The target is a metallopeptidase family protein from Eubacteriales.

Target sequence: MSELNFPSVEVIENILSEIIDEIPEPFFEGLNGGIILVESPKPHPQSQAQLPLYIMGEYVSNALGKQIKIYYGSFKKVHPDASLESLKALLKHTLIHEFTHHLEYRAGLRDLEIQDAKDLQHYKSKLKG

Starting binder sequence: MAEERGRILMLFKLFKRLVRAEGDEEEKRRVEREIARFLRSVGLDLDDPQVRFLLLLAIAAAEPFKPNSTEEEVEEYLRRIRRRYQ

Backbone model:
């Protein structure tokens, strides 16, 4: 039921486009792969059936360049009943998180990678509890 | 270009330090003064969209679980920094 009421890919794309338009141009430097919305959900590789973990967004940095992915399916799985206002806030938060990775990468910083690793360890501790 | 990149990254580091100073009012005031001095020295306005977005990035990085309050926090930080322009 709740998944049937979740906004379409097109609606979420439009929301992302509005958020992206608010980001000052210099912050896109080096982001040659852009920002894409991926329809499928992305389970975390270490996700367990008893406590599912989904990747909401991802900063990809490799030899081909830098790209941000936002996983529509993950939002649908994790926040099936969220209001449109809540989804806008959640999408903005996720996108900003990935931009922080990009900015820290450009600065030679790793603070957010360390925090993401701590969050994963916290998730793992819940599995043992 | 290199100079502009350096200004953005330095301001980002200062904002992260400010946000991390939660619970330490003396450090917060010290960093706020440092930010104000930096902005004056490089000719950046607190109303510049780049300044506001950098602060938003720093807050989001420090507070991953509070998406709904970020804009209000940005305005409060900016209000305090403006007082240091006195």
């Amino acid at each position: 039921m709740s998944e049937l009421n979740f906004p379409s890919v097109e609606v979420i794309e439009n929301i992302l486009s509005e958020i992206i338009d608010e980001i000052p141009e210099p912050f896109f430097e080096g982001l040659n792969g852009g920002i894409i919305l991926v329809e499928s959900p992305k389970p975390h590789p270490q996700s367990q059936a008893q406590l599912p973990l989904y990747i909401m967004g991802e900063y990809v940095s490799n030899a081909l360049g830098k790209q941000i992915k936002i996983y529509y399916g993950s939002f649908k799985k994790v926040h099936p009943d969220a209001s449109l206002e809540s989804l806008k806030a959640l999408l903005k938060h996720t996108l900003i998180h990935e931009f922080t990775h990009h900015l820290e990468y450009r600065a030679g910083l790793r603070d957010l990678e360390i925090q993401d690793a701590k969050d994963l360890q916290h998730y793992k501790s819940k599995l043992k509890g | 270009m290199a100079e502009e990149r350096g200004r953005i990254l330095m301001l980002f580091k200062l904002f992260k330090r400010l946000v991390r100073a939660e619970g330490d009012e003396e450090e917060k005031r010290r960093v706020e003064r440092e930010i104000a001095r930096f902005l004056r020295s490089v000719g950046l306005d607190l109303d510049d969209p780049q300044v506001r977005f950098l602060l938003l990035l720093a807050i989001a990085a420090a507070e991953p679980f509070k998406p709904n309050s970020t804009e209000e926090e940005v305005e409060e930080y900016l209000r305090r920094i403006r007082r240091r322009y006195q």

Nothing was tested at the bench, so all structures and effects on binding are a model's predictions.

The first mutant combined K13→R, L56→F and A61→L in the binder, and its predicted effect was negative. K13 had rested on target L109 and L56 on target I96, while A61 grazed target T100 and L112. The larger side chains may have crowded these sites, but the mutant could not be placed reliably. The starting design remained the incumbent, the best so far and the parent of the next mutant.

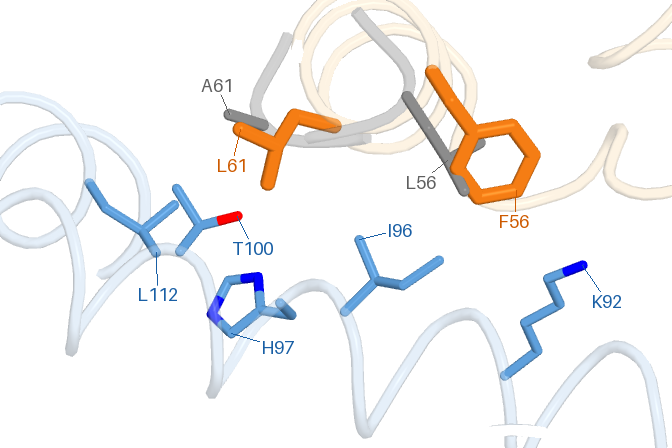
L56→F and A61→L near target I96, T100 and L112, with old side chains gray, new ones orange and target residues blue. These views use one predicted model apiece and draw its polar contacts as dashes; the discussion ignores those that don't recur across predictions.

With R5→M, F12→V and L54→F, computed binding went down sharply. The binder gave up R5's salt bridge to target E29 and the F12 ring that lay against target L103 and E104, a surface valine probably could not cover. L54 had touched target F27. No dependable complex emerged to show the new contacts.

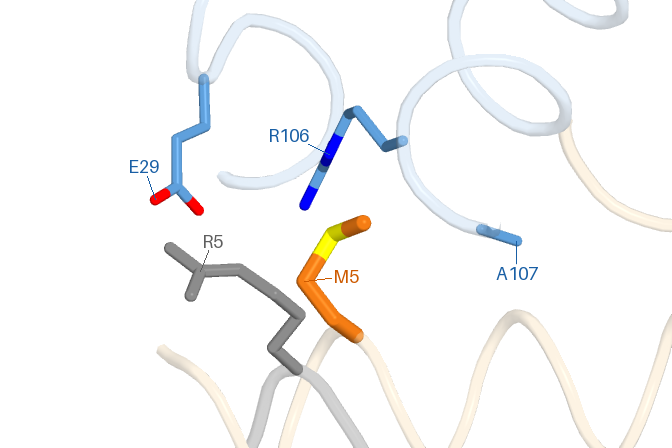
R5→M near target E29 and R106, overlaid on the incumbent's pose.

R20→K, L56→A and A61→L were predicted to impair binding. Lysine kept the charge with which R20 had paired with target D111, but alanine offered less hydrophobic surface for target I96. The placement was uncertain, and enlarging position 61 was another possible cause.

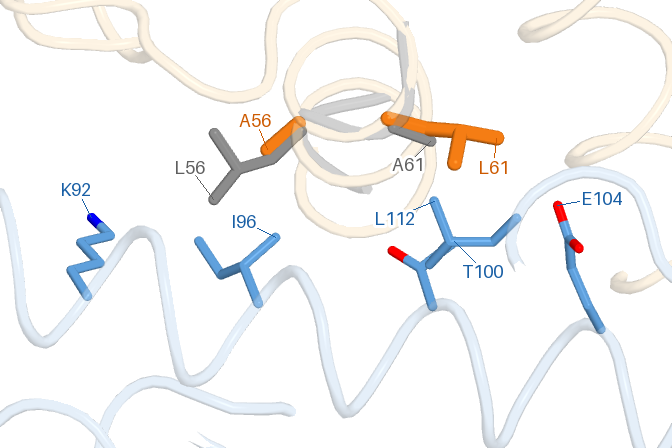
A61→L and L56→A near target I96, T100 and L112, overlaid on the incumbent's pose.

The predicted effect of R20→K, Q50→A and A61→M was also negative. Binder Q50 had leaned on target F27, which alanine might not reach. This mutant, again without a trustworthy pose, shared both lysine at 20 and extra bulk at 61 with the previous one, so neither could be singled out.

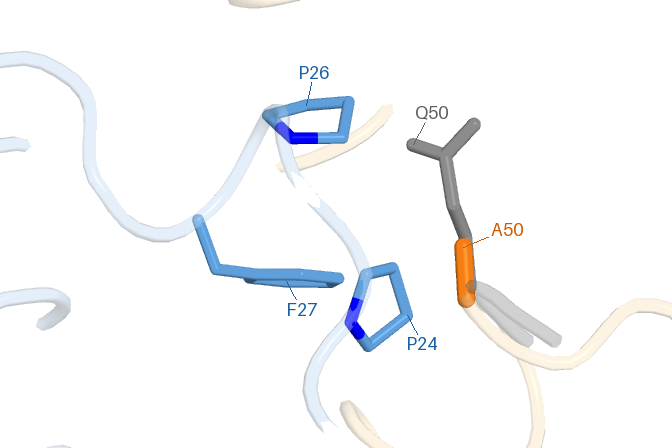
Q50→A near target P24, P26 and F27.

Computed binding fell steeply with F12→E, L57→N and P64→E. Binder L57 had nestled against target F27, I96 and F99, and P64's backbone had hydrogen-bonded to target H93. The new arrangement was unresolved, but swapping F12's ring for an acid beside target E104 plausibly traded packing for repulsion.

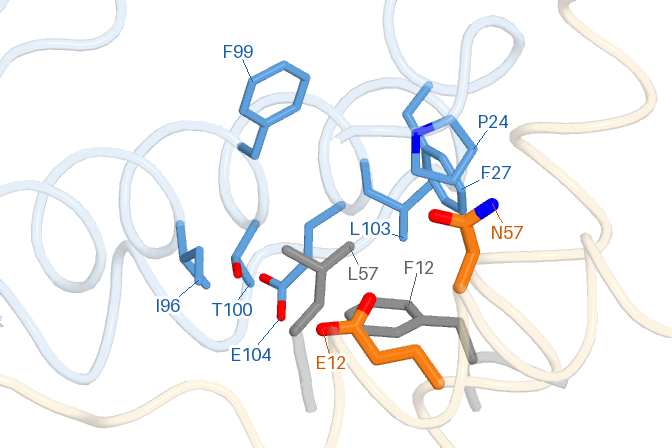
L57→N and F12→E near target F27, F99, L103 and E104, overlaid on the incumbent's pose.

R5→N, L57→N and A62→N were predicted to improve binding, and this mutant became the incumbent. Binder N57 left leucine's hydrophobic partners, hydrogen-bonded to target T100, including its backbone, and packed against T100 and L103. Asparagine there was therefore unlikely to explain the previous loss alone. N5 gave up the salt bridge to target E29 but stayed against it, and hydrogen-bonded to target R106, whose charge had probably repelled the arginine. N62 made no lasting contact. Elsewhere, binder I8 gained target P26 and F27, while K13 left target L109.

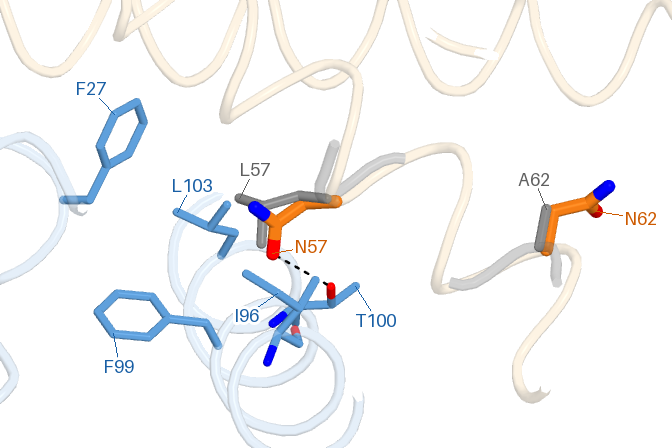
L57→N and A62→N, with target F27, I96, F99, T100 and L103.

F53→G, L54→F and E71→I had a strongly negative predicted effect. In the incumbent, F53 sat among target I23, P24, F27, I96 and F99. Glycine would vacate that hydrophobic patch and could loosen the binder's third helix, while isoleucine could not keep E71's salt bridge to target K92. No reliable pose was available to separate these costs.

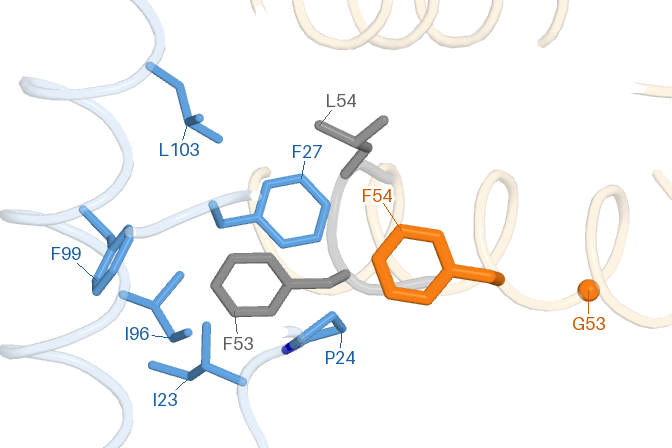
L54→F and F53→G near target I23, P24, F27 and F99, overlaid on the incumbent's pose.

Next came K16→R, N57→F and E71→T, and computed binding went far down. The complex was uncertain, but phenylalanine could not reproduce N57's side-chain hydrogen bonds to target T100, and threonine lacked the charge to pair with target K92. Arginine at least retained the charge K16 had offered target E104.

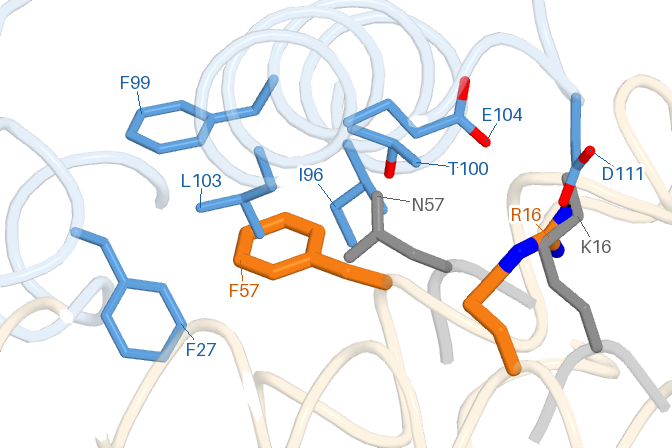
N57→F and K16→R near target T100, L103, E104 and D111.

K13→H, F53→V and P64→S were predicted to impair binding severely, and gave no clear docking position. Histidine, usually neutral, was a poor substitute for K13 in its salt bridge with target D111. Valine was hydrophobic but probably too short to span F53's patch. P64 had only brushed target H93.

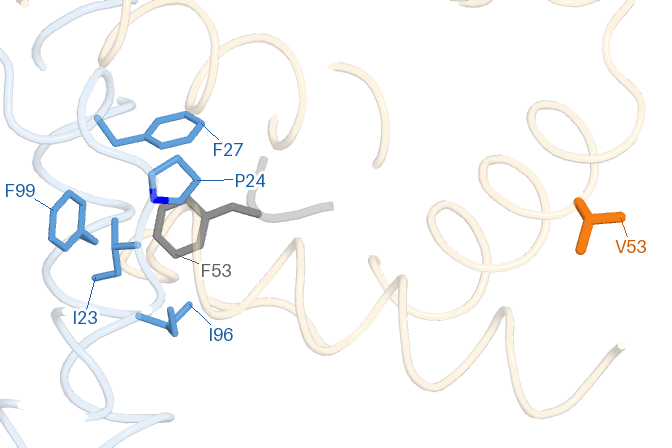
F53→V near target I23, P24, F27, I96 and F99, overlaid on the incumbent's pose.

A large drop in computed binding followed L9→V, P64→D and F65→V. Binder L9 had packed against target R106 and A107, and valine is both shorter and less suited to a helix. The two loop residues had hardly met target H93, so they may have mattered through loop shape, although the pose was too doubtful to tell.

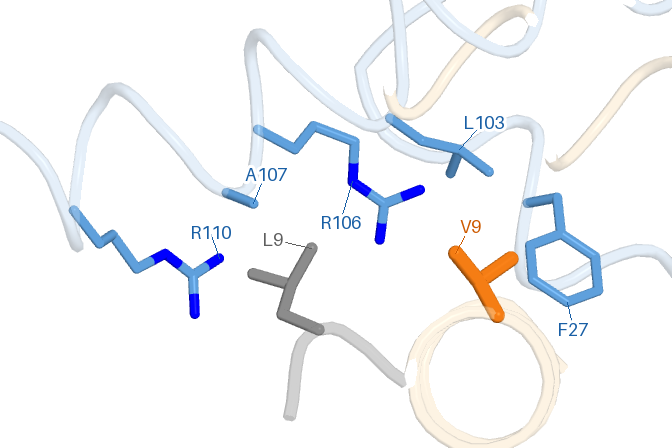
L9→V near target L103, R106 and A107, overlaid on the incumbent's pose.

With I8→L, Q50→K and F65→Y, computed binding went up, and all three were carried forward. Binder K50 added target P26 to glutamine's contacts with P24 and F27, probably using the long hydrocarbon part of its side chain. L8 kept target F27 but let go of P26. Y65 settled against target H93, which phenylalanine had only skimmed. These improved contacts may have shared the credit.

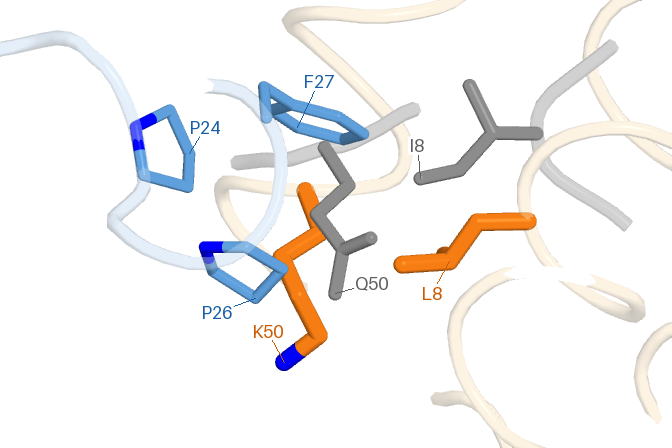
Q50→K and I8→L beside target P24, P26 and F27.

For F12→M, R20→S and E71→R, the predicted effect was heavily negative, with no convincing pose. Serine removed the salt bridge to target D111, and arginine put a positive charge where E71 had attracted target K92. Flexible methionine may also have covered target L103 and E104 less well than a flat ring.

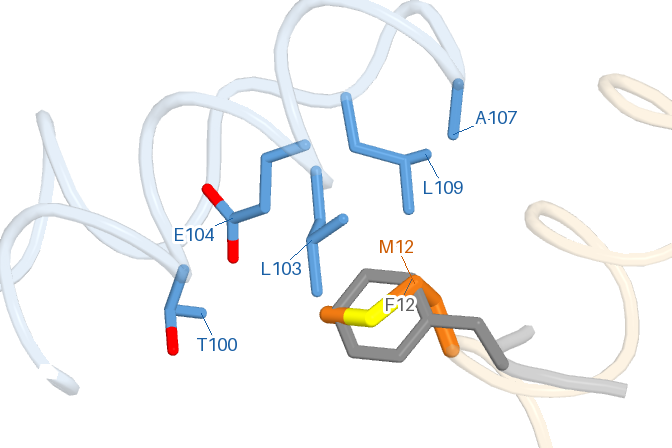
F12→M near target L103, E104 and A107.

K13→Q, A61→I and Y65→T sent computed binding down sharply. Binder Q13 lay on target L109, whereas lysine had lain on A107. I61 pressed on target T100, which alanine had barely reached, and binder N57 lost its backbone hydrogen bond to that residue. T65 nearly lost contact with target H93. Crowding at 61 and the missing ring may have outweighed the new contacts of binder E63 and P67 with target H93 and A89, respectively.

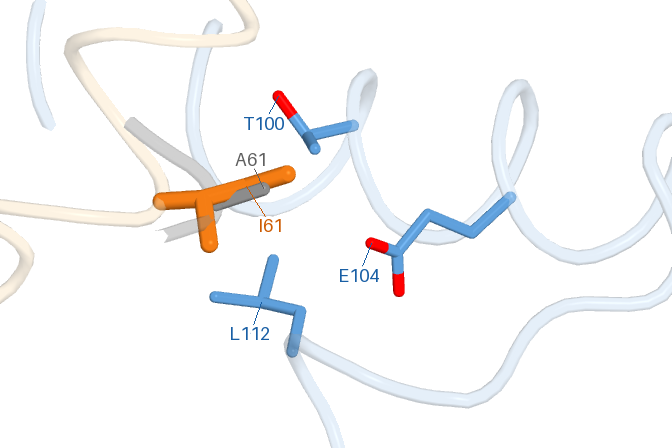
A61→I near target T100, E104 and L112.

F12→Y, R20→A and F53→Y were predicted to impair binding greatly. Each tyrosine added a hydroxyl to a packed ring, which could be costly in the hydrophobic patch around binder position 53. Alanine also abolished the salt bridge to target D111. The mutant's placement was unreliable, leaving the main cause open.

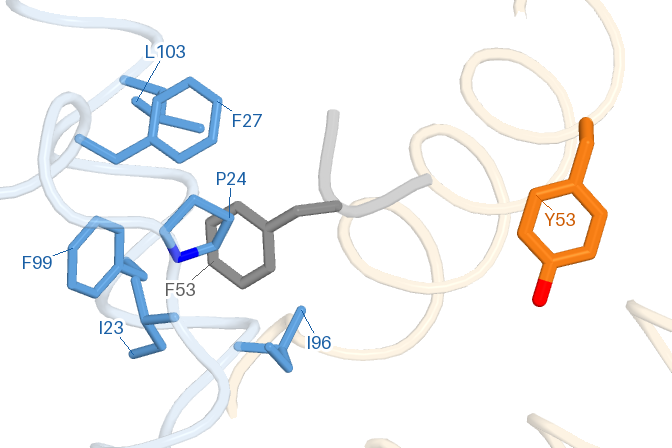
F53→Y near target I23, F27, I96 and F99, overlaid on the incumbent's pose.

The predicted effect of A60→V, E63→P and E75→D was positive, making this the incumbent. Binder V60 packed against target I96 and H97, apparently filling space that alanine had left. P63 met target Q115, where glutamate had held no contact, and may have stiffened the loop. D75 stayed clear of the target. N57's backbone hydrogen bond to target T100 was lost here too, suggesting that it was dispensable.

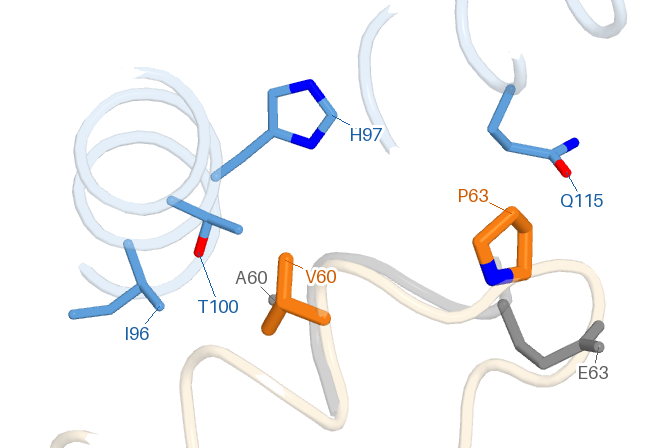
A60→V and E63→P near target I96, H97 and Q115.

M1→S, V42→M and A61→G raised computed binding and were kept. Neither binder position 1 nor 42 engaged the target, and G61, like alanine, only skirted target T100, E104 and L112. Binder K16 gained packing against target D111. Glycine may have allowed a closer fit, but the contacts did not clearly explain the gain.

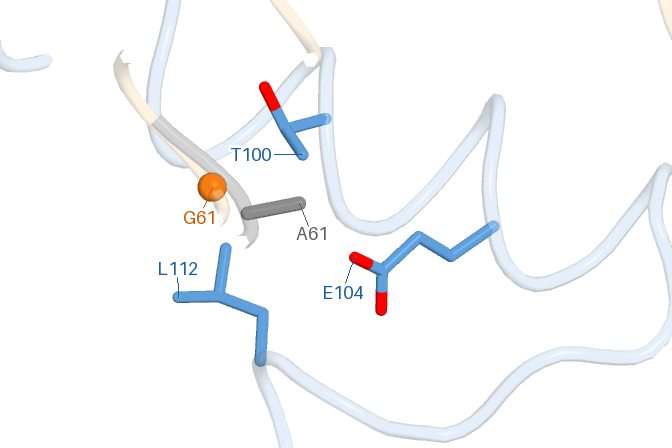
A61→G near target T100, E104 and L112.

N5→G, G61→S and P63→G had a markedly negative predicted effect and left the pose in doubt. The glycines removed N5's hydrogen bond, by then to target E29, and the proline that had rested on target Q115, probably adding flexibility as well. Serine put a side chain back at the possibly cramped position 61.

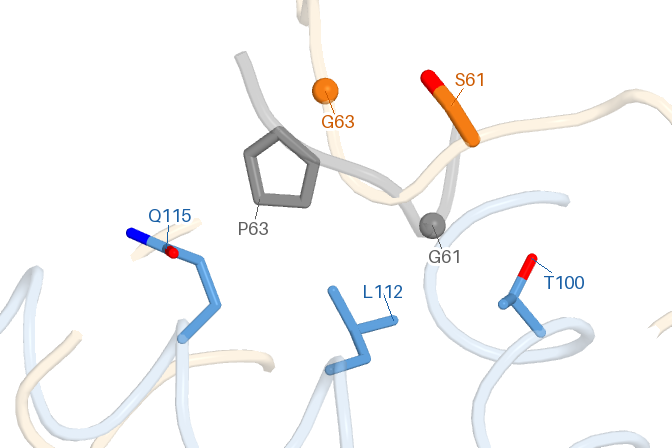
G61→S and P63→G near target T100, L112 and Q115, overlaid on the incumbent's pose.

The best design overall was the mutant that introduced M1→S, V42→M and A61→G on top of the earlier retained replacements. It was predicted to bind far better than the start, with a confidently modelled interface.

Final binder sequence: SAEENGRLLMLFKLFKRLVRAEGDEEEKRRVEREIARFLRSMGLDLDDPKVRFLLLNAIVGNPPYKPNSTEEEVDEYLRRIRRRYQ

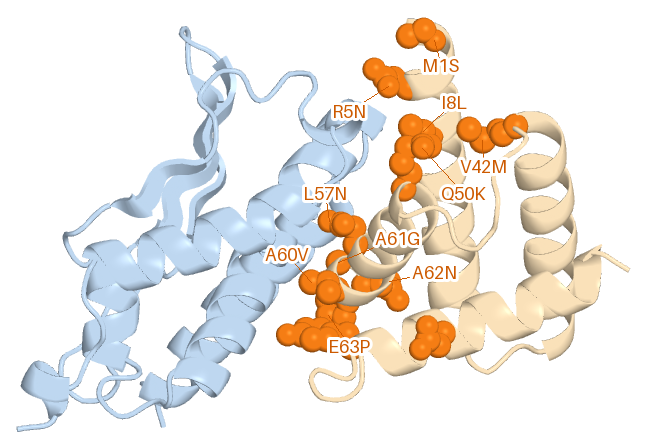
The final complex, with the target pale blue, the binder pale orange and side chains that differ from the start as orange spheres.

Because replacements always came in groups, the preference at any one position remained an inference. The predictions favored hydrophobic cover for the target patch formed by I23, P24, P26, F27, I96 and F99, centered on binder F53 and supported by L8, L54, L56, V60 and the long chain of K50. They favored phenylalanine at 12 against target L103 and E104, leucine at 9 against R106, tyrosine at 65 packing on and hydrogen-bonding to H93, and proline at 63 against Q115.

Among polar contacts, the predictions favored asparagine at 57 for target T100 and at 5 near target E29 and R106. They also favored keeping K13 against target A107, positive K16 and R20 facing target E104 and D111, and negative E71 facing target K92. The changes to avoid, judging by the mutants that carried them, were replacing either phenylalanine at 12 or 53, removing or reversing those paired charges, and putting anything larger than alanine at 61.